The binder covers a largely helical surface of a bacterial HTH arsR-type domain-containing protein, where arginine and glutamate side chains lie among small, polar and hydrophobic residues, with a little strand and loop alongside. The binder is an antibody Fv. All structures and binding changes described here come from computer prediction, and none has been measured.

Target sequence: MSTRQPASQLLDAGDPVLGEATALLKAMANENRLRILCLLNGTELSVSELNAKLSLSQSALSQHLAILRREGMVTTRRSSQTIYYSLQGEHAKRIIDALAKLYLA

Starting binder: VH: EVQLVESGGGLVQPGRSLKLSCLASGSTSDFFGMKWIRQAPGKGLEWVASIDDDGDDTYYADTVKGRFTISRDNARNTLYLQMTSLRSEDTALYYCAADEFDRYGGIKEFWGPGTVVTVSS VL: EIVLTQSPTTMAASPGEKVTLNCLASSSVRVITWYQQKSGASPKLWIYGTSNLASGVPNRFSGSGSGTSYSLAISSMEAEDVATYYCLHGGLGSPSTFGAGTKLELK

In silico complex, binder last:
């Protein structure tokens, strides 16, 4: 039995899988959303802490966070009156790791 | 307070046309997305069509593609569904829904009460 | 085309019981949205992005899953949770598909 190439496996899986992969890439294809995902890697930050680390208006940050939540890349936890964000699932972490290997190895 | 009200439903014969409207009130900003969802009597939800904030990107369920056209008039805060070549299978309560960005990364979604379309001989 | 199969079709639970509703996708998906619809009312967005509770949704609700298998859970059933729950795949940038729904009843 031979190992099939990942690209061939992806094409063989068909249009639904390619559509899902494309949606993931589109959700990450923004410099500020990528920064948010990197900041949340391995940790949890409030909206105020994210805003302090980014040069964004509050409405711009809110829209990026909403896109990431809808796309299943981040999740929230409420503590008292504070909303904390963290990464959801492994997809963002794996893409960030791949980008680091490509550009920083 | 945002309210959505659908209108334009009614009884029609197969092969005829109807145009549904959904008027949004109480909002001063454009929704980033709007959509039509329908529900046949005693059945589940079926997505029909979606449209983006400027009206350039539209998406349709396979069951209505080529027969229905979604559009929006942002100046009038109105969403439309032009339905042609109606079939008995199109009989349903048609809901309008709209999405707004909210604070702290939230999303608000608003729904109207729906308008009834009945396609019968 | 993605097909969502919800199970069970109907479920009854006593107050305080844990409830789990399932949504099975015909092929791997990344994100599922959940809606709650009470009898005679318009649907409400309940959980989006698989695990994010919509505004006003009680913390006893949760969403989880990956690949083809997704679920909505209620840690402790309450009478107000009686409704039909629908899962949805897709969004504004793509076609959407609803599951057939799970009707959750008290007792």
């Amino acid at each position: 039995m031979s190992t099939r190439q990942p690209a061939s496996q992806l094409l063989d899986a068909g249009d639904p899988v390619l559509g899902e992969a494309t949606a993931l890439l589109k959700a990450m294809a923004n410099e500020n959303r990528l920064r948010i995902l990197c900041l949340l890697n391995g940790t949890e930050l409030s909206v105020s802490e994210l805003n302090a680390k980014l040069s964004l208006s509050q409405s711009a940050l809110s829209q990026h966070l909403a896109i990431l939540r809808r796309e299943g890349m981040v999740t929230t936890r409420r503590s008292s009156q504070t909303i904390y964000y963290s990464l959801q699932g492994e997809h963002a972490k794996r893409i960030i790791d791949a980008l680091a290997k490509l550009y920083l190895a | 307070e945002v309210q959505l009200v659908e209108s334009g439903g009614g009884l029609v014969q197969p092969g005829r046309s109807l145009k549904l409207s959904c008027l949004a009130s109480g909002s001063t900003s454009d929704f980033f997305g709007m959509k039509w969802i329908r529900q046949a009597p005693g059945k589940g939800l079926e997505w029909v069509a979606s449209i983006d904030d400027d009206g350039d990107d539209t998406y349709y369920a396979d069951t209505v593609k080529g027969r229905f056209t979604i559009s929006r008039d942002n100046a009038r805060n109105t969403l439309y569904l032009q339905m042609t070549s109606l079939r008995s299978e199109d009989t349903a309560l048609y809901y309008c829904a709209a999405d707004e960005f909210d604070r702290y990364g939230g999303i608000k979604e608003f729904w109207g009460p729906g308008t009834v379309v009945t396609v019968s001989s | 085309e993605i097909v969502l199969t919800q199970s069970p079709t109907t479920m009854a639970a006593s107050p305080g019981e844990k409830v789990t509703l399932n949504c099975l996708a015909s092929s791997s998906v990344r994100v599922i949205t959940w809606y709650q619809q009470k009898s005679g009312a318009s649907p409400k967005l309940w959980i989006y992005g698989t695990s994010n509770l919509a505004s006003g949704v009680p913390n006893r609700f949760s969403g989880s899953g990956s690949g083809t298998s997704y679920s909505l859970a209620i840690s402790s059933m309450e009478a107000e949770d009686v409704a039909t729950y629908y899962c949805l795949h897709g969004g504004l940038g793509s076609p959407s598909t609803f599951g057939a729904g799970t009707k959750l009843e008290l007792k």

Numbering runs sequentially along each chain, without an antibody numbering scheme. Binder residues are marked heavy or light, and all others belong to the target. Each round applies its swaps together to the parent sequence, the best design up to that point.

In round 1, the affinity conferred by heavy F32I and light G91K is predicted to fall far below that of the parent sequence. Both original residues, in CDR-H1 and CDR-L3 respectively, only graze Arg70. The variant has no reliable modelled pose, so its contacts are unknown. A lysine beside Arg70 could be repelled, but the loss of the phenylalanine ring may also matter.

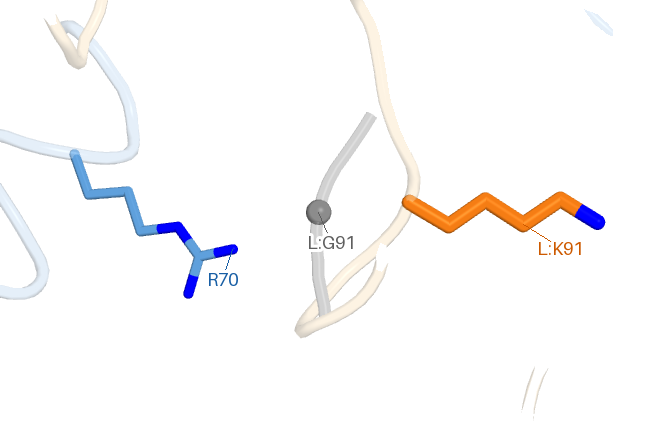
Light G91K near Arg70, overlaid on the parent pose, with the old side chain gray, the new one orange and target residues blue. Throughout, dashed lines are the polar contacts of just the one model drawn; the discussion ignores those that don't recur across predictions.

With heavy G105Y, light V31Y and light Y48D, the binder of round 2 is predicted to grip the target about as well as the parent sequence. Heavy Tyr105 keeps the glycine's backbone hydrogen bond to Arg69 and adds packing on Arg78. Light Tyr31 still lies against Glu71 and Gly72 and now bonds to the Arg70 backbone. In the framework, light Asp48 trades the tyrosine's packing and hydrogen bonding for a salt bridge with Arg69. Lost CDR-H3 contacts with Gln63, Ala66 and Tyr85 may offset the gains, and the parent stays.

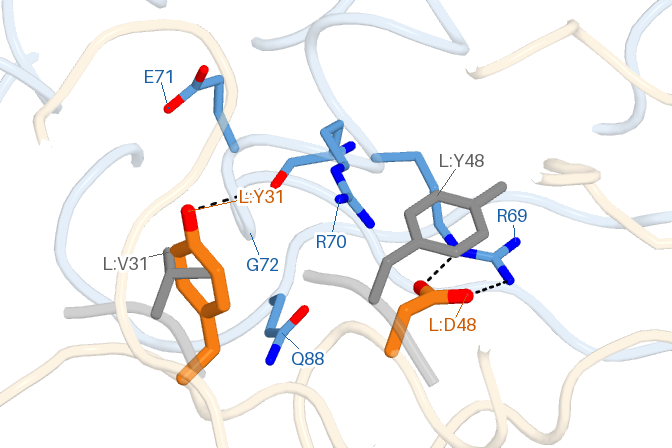
Light V31Y and Y48D beside Arg69, Arg70, Glu71 and Gly72.

Relative to the parent sequence, the round 3 combination of heavy F101Y, light V31Y and light G91D is predicted to bind much worse. Heavy Phe101 of CDR-H3 rests on Gln63 and Ala66 in the parent, but the variant cannot be placed with confidence. Light V31Y was accommodated in round 2, which shifts suspicion toward the added hydroxyl at heavy 101 or the charge at light 91.

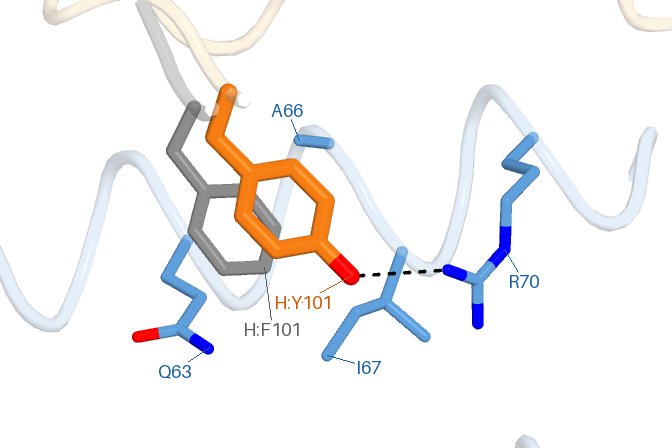
Heavy F101Y with Gln63, Ala66, Ile67 and Arg70.

The light R30K and L92K mutant of round 4 is expected to bind far less avidly than the parent sequence. Light Arg30 of CDR-L1 forms a salt bridge with Glu71, bonds to its backbone and to Glu20, and packs on Leu24 and His91. Light Leu92 lies against Arg70. No dependable pose emerges. Lysine keeps the charge of arginine but lacks its broad hydrogen-bonding group, and the lysine at light 92 would bring like charge toward Arg70, so either could be responsible.

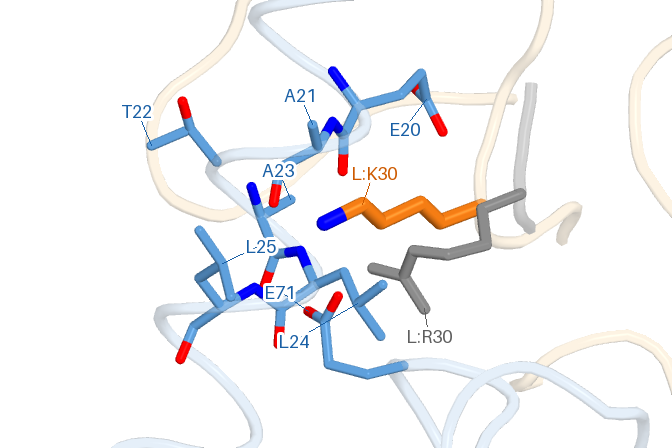
Light R30K near Glu20, Leu24 and Glu71, overlaid on the parent pose.

In round 5, light R30T and G49R confer a predicted affinity well short of the parent's, and the binding mode is unresolved. Threonine has neither the reach nor the charge to bridge to Glu71. Light Gly49 of CDR-L2 bonds to Gln88 through its backbone, and an arginine there would add bulk and positive charge near Arg69 and Arg70.

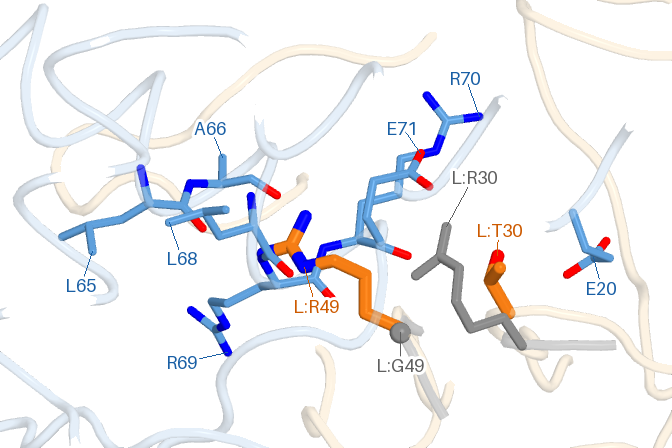
Light R30T and G49R among Glu20, Arg69, Arg70 and Glu71, overlaid on the parent pose.

With heavy F101N and light G49E, round 6 gives a binder expected to grip the target much more weakly. Asparagine removes the ring that covers Gln63 and Ala66, while glutamate might in principle complement the nearby arginines. Without a trustworthy pose, the contacts cannot say which swap does the damage.

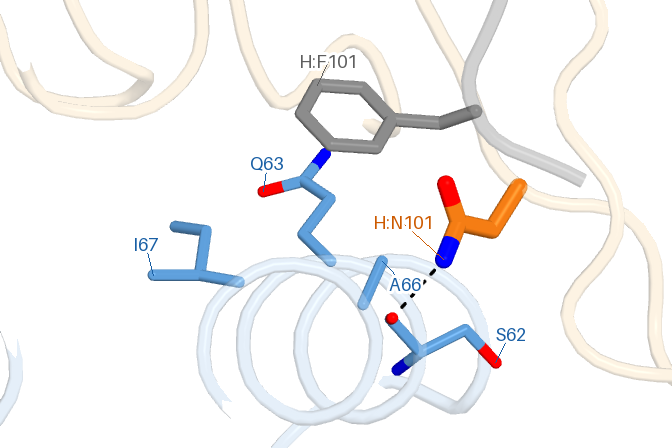
Heavy F101N with Ser62, Gln63, Ala66 and Ile67.

Relative to the parent sequence, heavy G105Y with light G49R and L92I is computed to bind far worse in round 7, and its position on the target is uncertain. Heavy Tyr105 kept its bond to Arg69 in round 2, and isoleucine preserves the hydrophobic character of the leucine against Arg70. Light G49R is therefore the likeliest cause, although it is not isolated.

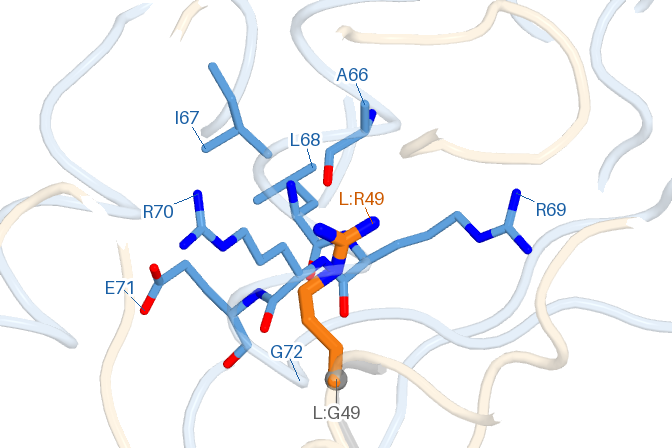
Light G49R near Arg69, Arg70 and Glu71, overlaid on the parent pose.

The round 8 mutant, light S28D with G49T, is predicted to bind much less avidly than the parent sequence and yields no credible pose. Light Ser28 of CDR-L1 just brushes Glu20, which could repel an aspartate. Threonine at light 49 is modest in size and uncharged, so any harm it does may come from crowding or from lost backbone flexibility.

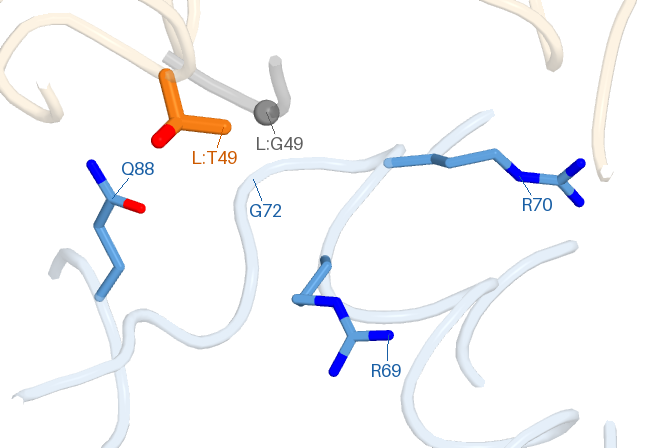
Light G49T with Arg69, Arg70, Gly72 and Gln88.

In round 9, the affinity conferred by heavy Y104W, light V31Y and light G49R is computed to trail the parent's widely. Heavy Tyr104 of CDR-H3 packs on Val47, and its backbone bonds to Ser62 and Tyr85. The larger indole might disturb that fit, but no firm pose is available, and the presence of light G49R prevents a verdict on tryptophan.

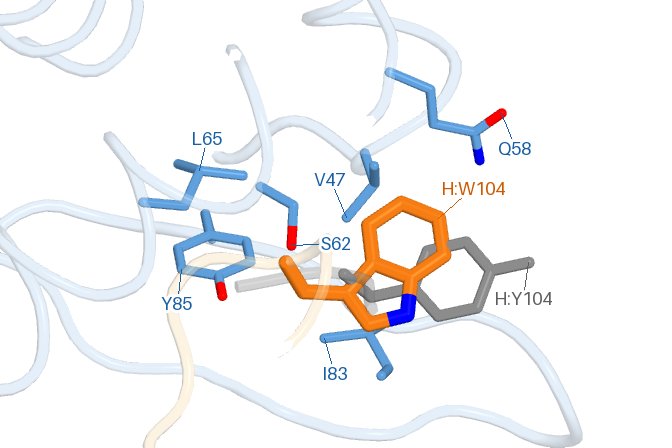
Heavy Y104W near Val47, Ser62, Ile83 and Tyr85, overlaid on the parent pose.

With light S28L and G49R in round 10, the modelled grip is far weaker and the placement again unreliable. Leucine puts no charge beside Glu20, unlike the aspartate of round 8, yet the result is similar. The shared feature is the loss of light Gly49, suggesting that this position has little room for a side chain.

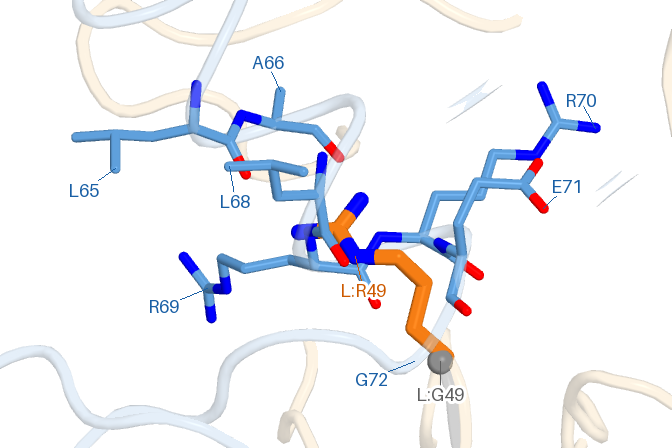
Light G49R beside Ala66, Arg69 and Arg70, overlaid on the parent pose.

Relative to the parent sequence, heavy G55D with light G91S is predicted to bind better in round 11. Heavy 55 in CDR-H2 goes from no steady contact to a salt bridge with Lys26. Its neighbors heavy Asp52, Asp53 and Asp54 newly pair with Lys26, Arg70 and Arg33, respectively. Light Ser91 lightly touches Glu20, Ala23 and Glu71 where glycine grazed Arg70, and light Tyr48 loses its packing on Arg70. Matching an acidic loop to basic target residues plausibly explains the gain, though neither swap is tested alone. Both are carried forward.

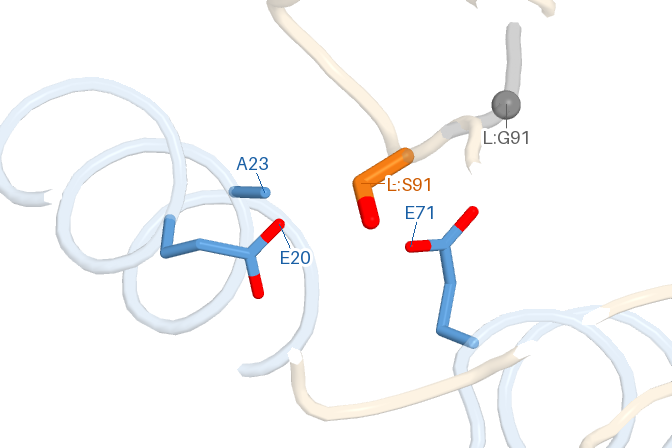
Light G91S near Glu20, Ala23 and Glu71, with the earlier binder overlaid on the new pose.

The round 12 mutant, carrying heavy F101T, heavy R103D and light G90Y, is expected to bind more avidly than its parent. Heavy Thr101 gives up the ring's contact with Ala66, packs on Ser62 and Gln63, and bonds to the Ser62 backbone. Heavy Asp103 retains the arginine's backbone bond to Ser62 and adds one to Gln58, while the backbone of heavy Asp102 also engages Ser62. Light Tyr90 packs on Arg70, where glycine made no lasting contact, and light Tyr48 regains Arg70 packing but loses its bond to Arg69. Closer polar pairing along the helix and aromatic cover for Arg70 may both contribute. All three swaps enter the parent sequence.

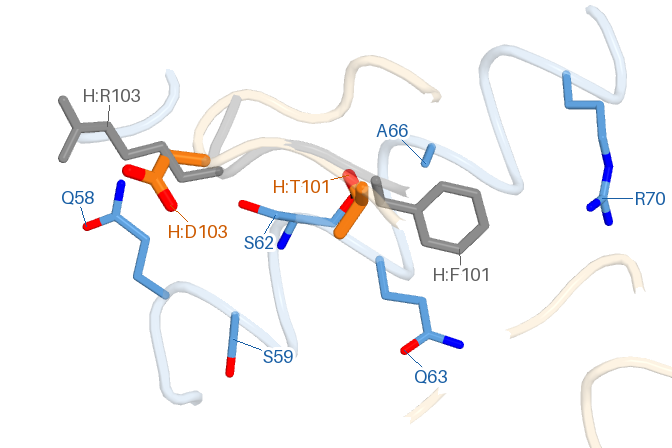
Heavy F101T and R103D along Gln58, Ser62, Gln63 and Ala66.

In round 13, the predicted affinity conferred by light S28N and Y90Q roughly equals that of the parent, which is retained. Light Asn28 skims Glu20 as serine did. Light Gln90 makes only slight contact with Arg70, and heavy Phe32 loses packing on Ile67 and Arg70. These losses cost little, suggesting that the ring at light 90 is not essential.

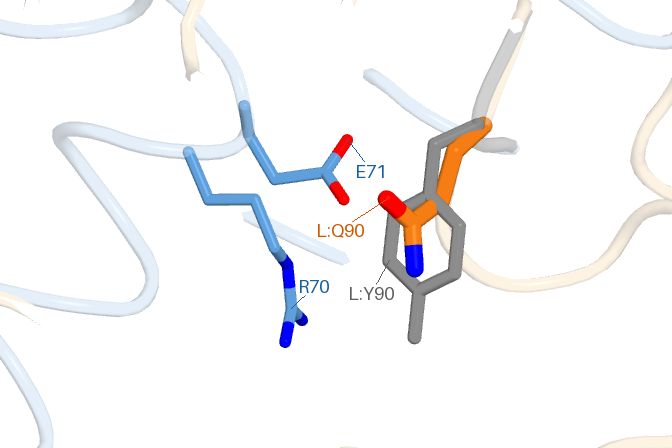
Light Y90Q beside Arg70 and Glu71.

With heavy D102Y and light Y48W, the round 14 binder is expected to grip about the same, and neither swap is kept. Light Trp48 lies on Arg69 and Arg70 as tyrosine did, consistent with either ring suiting these arginines. Heavy Tyr102 loses the aspartate's backbone bond to Ser62, and heavy Asp103 loses its bonds to Gln58 and Ser62. New contacts, including heavy Tyr104 on Gln58 and light Val31 on Arg70, may compensate.

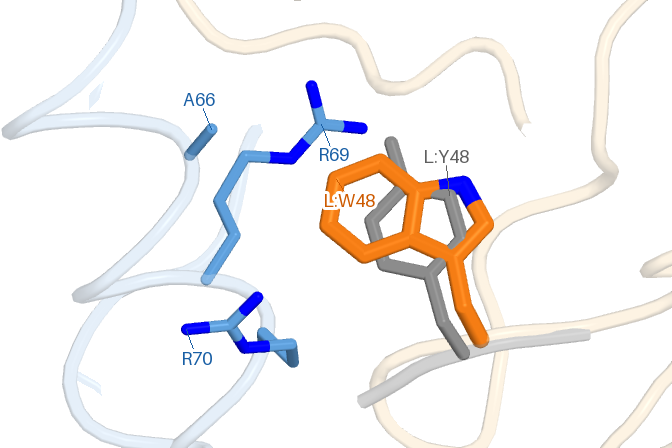
Light Y48W with Ala66, Arg69 and Arg70.

Relative to the parent sequence, light G49L with G93S is predicted to bind far worse in round 15, with no convincing pose. In the parent, light Gly49 sits at the fringe of Arg69 and Arg70, and light Gly93 of CDR-L3 grazes Lys26. Basic, acidic, polar and hydrophobic replacements at light 49 have now all accompanied large predicted losses, which points to a need for glycine, although light G93S may contribute.

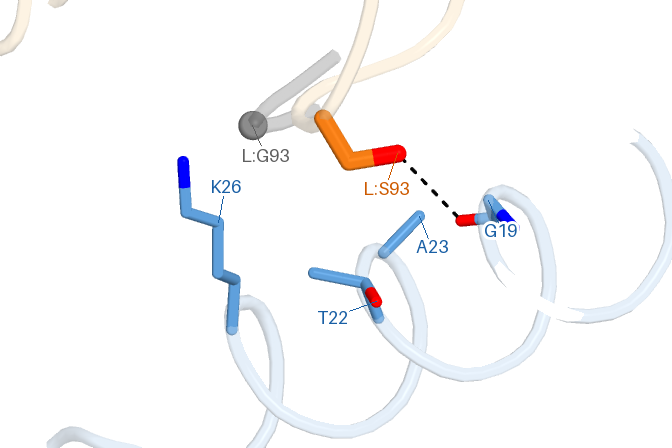
Light G93S near Gly19, Thr22, Ala23 and Lys26.

The heavy D30G and D55N mutant of round 16 is expected to bind much as the parent does, and it is not adopted. Heavy Asp30 of CDR-H1 and heavy Asp55 have only marginal contact with Gln63 and Lys26, respectively, and neither replacement holds a steady contact. Heavy Phe32 again leaves Ile67 and Arg70. The salt bridge that heavy Asp55 made in round 11 is already absent from this parent, which may explain why its charge is dispensable.

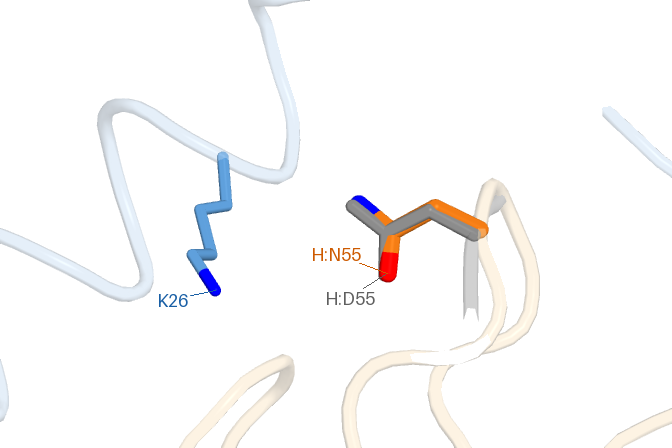
Heavy D55N beside Lys26.

In round 17, heavy D30N, F31L and Y59W confer a computed affinity level with the parent's, so the parent stands. Heavy Asn30 remains peripheral, near Ser59 and Gln63, and neither residue at heavy 31 engages the target steadily. Heavy Trp59 of CDR-H2 packs on Lys26, which tyrosine only brushed. Light Tyr90 gains Glu71, and light Leu92 shifts from Ala27 to Ala23, with no evident net benefit.

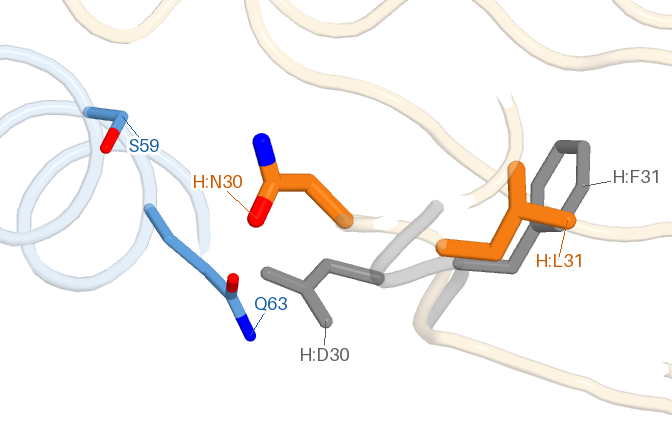
Heavy D30N and F31L near Ser59 and Gln63.

With heavy I107L and light V31A, the binder of round 18 is predicted to grip the target better, and both swaps are kept. Heavy Leu107 of CDR-H3 retains the isoleucine's packing on Ala66 but releases Arg70. Light Ala31 merely skirts Arg70, Glu71 and Gly72, whereas valine packed on Glu71. Light Arg30 gains a bond to the Glu20 backbone, while heavy Phe32 loses Arg70 and heavy Thr101 loses its bond to the Ser62 backbone. The smaller alanine may let CDR-L1 settle, but the contacts do not clearly explain the gain.

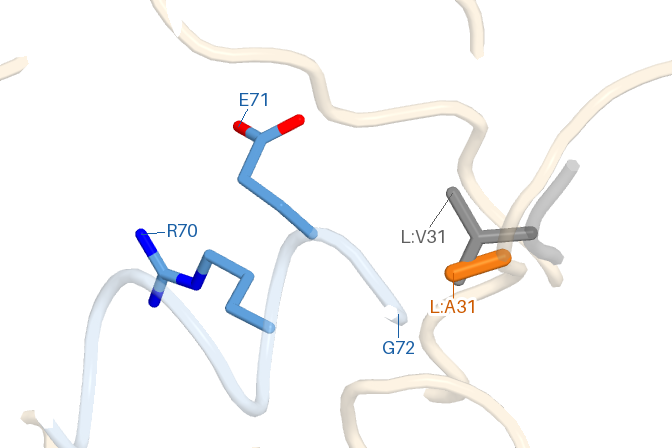
Light V31A beside Arg70, Glu71 and Gly72.

The round 18 design is the best overall, with a confidently modelled interface and far stronger predicted binding than the start. It carries heavy G55D, F101T, R103D and I107L, and light V31A, G90Y and G91S.

Final binder: VH: EVQLVESGGGLVQPGRSLKLSCLASGSTSDFFGMKWIRQAPGKGLEWVASIDDDDDDTYYADTVKGRFTISRDNARNTLYLQMTSLRSEDTALYYCAADETDDYGGLKEFWGPGTVVTVSS VL: EIVLTQSPTTMAASPGEKVTLNCLASSSVRAITWYQQKSGASPKLWIYGTSNLASGVPNRFSGSGSGTSYSLAISSMEAEDVATYYCLHYSLGSPSTFGAGTKLELK

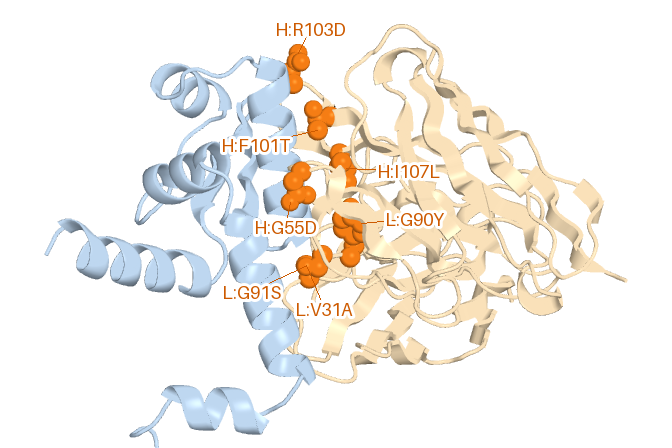
The final complex, with the target pale blue, the binder pale orange and side chains that differ from the start as orange spheres.

The predictions favor a binder that answers this target's charges on both sides. Light Arg30 bridges Glu20 and Glu71, supported by light His89 at Glu20, while heavy Asp54 and Asp99 pair with Arg33 and Arg70. Aromatic rings at light 48 and 90 suit Arg69 and Arg70, with light Asn52 bonding to Arg69, although polar replacements for the rings are tolerated in some combinations. CDR-H3 supplies backbone bonds to Gln58, Ser62, Arg69 and Tyr85, and favors threonine at heavy 101 and aspartate at heavy 103 as a set with light Tyr90. Hydrophobic packing comes from heavy Tyr104 on Val47 and Ile83, heavy Leu107 on Ala66, and light Leu92 around Ala27. Small residues at light 31 and 91 accompany predicted gains.

The predictions argue most consistently against any side chain at light 49, and more tentatively against replacing light Arg30, placing a charge at light 91, or putting tyrosine or asparagine at heavy 101. Because every round combines swaps, these preferences remain inferences.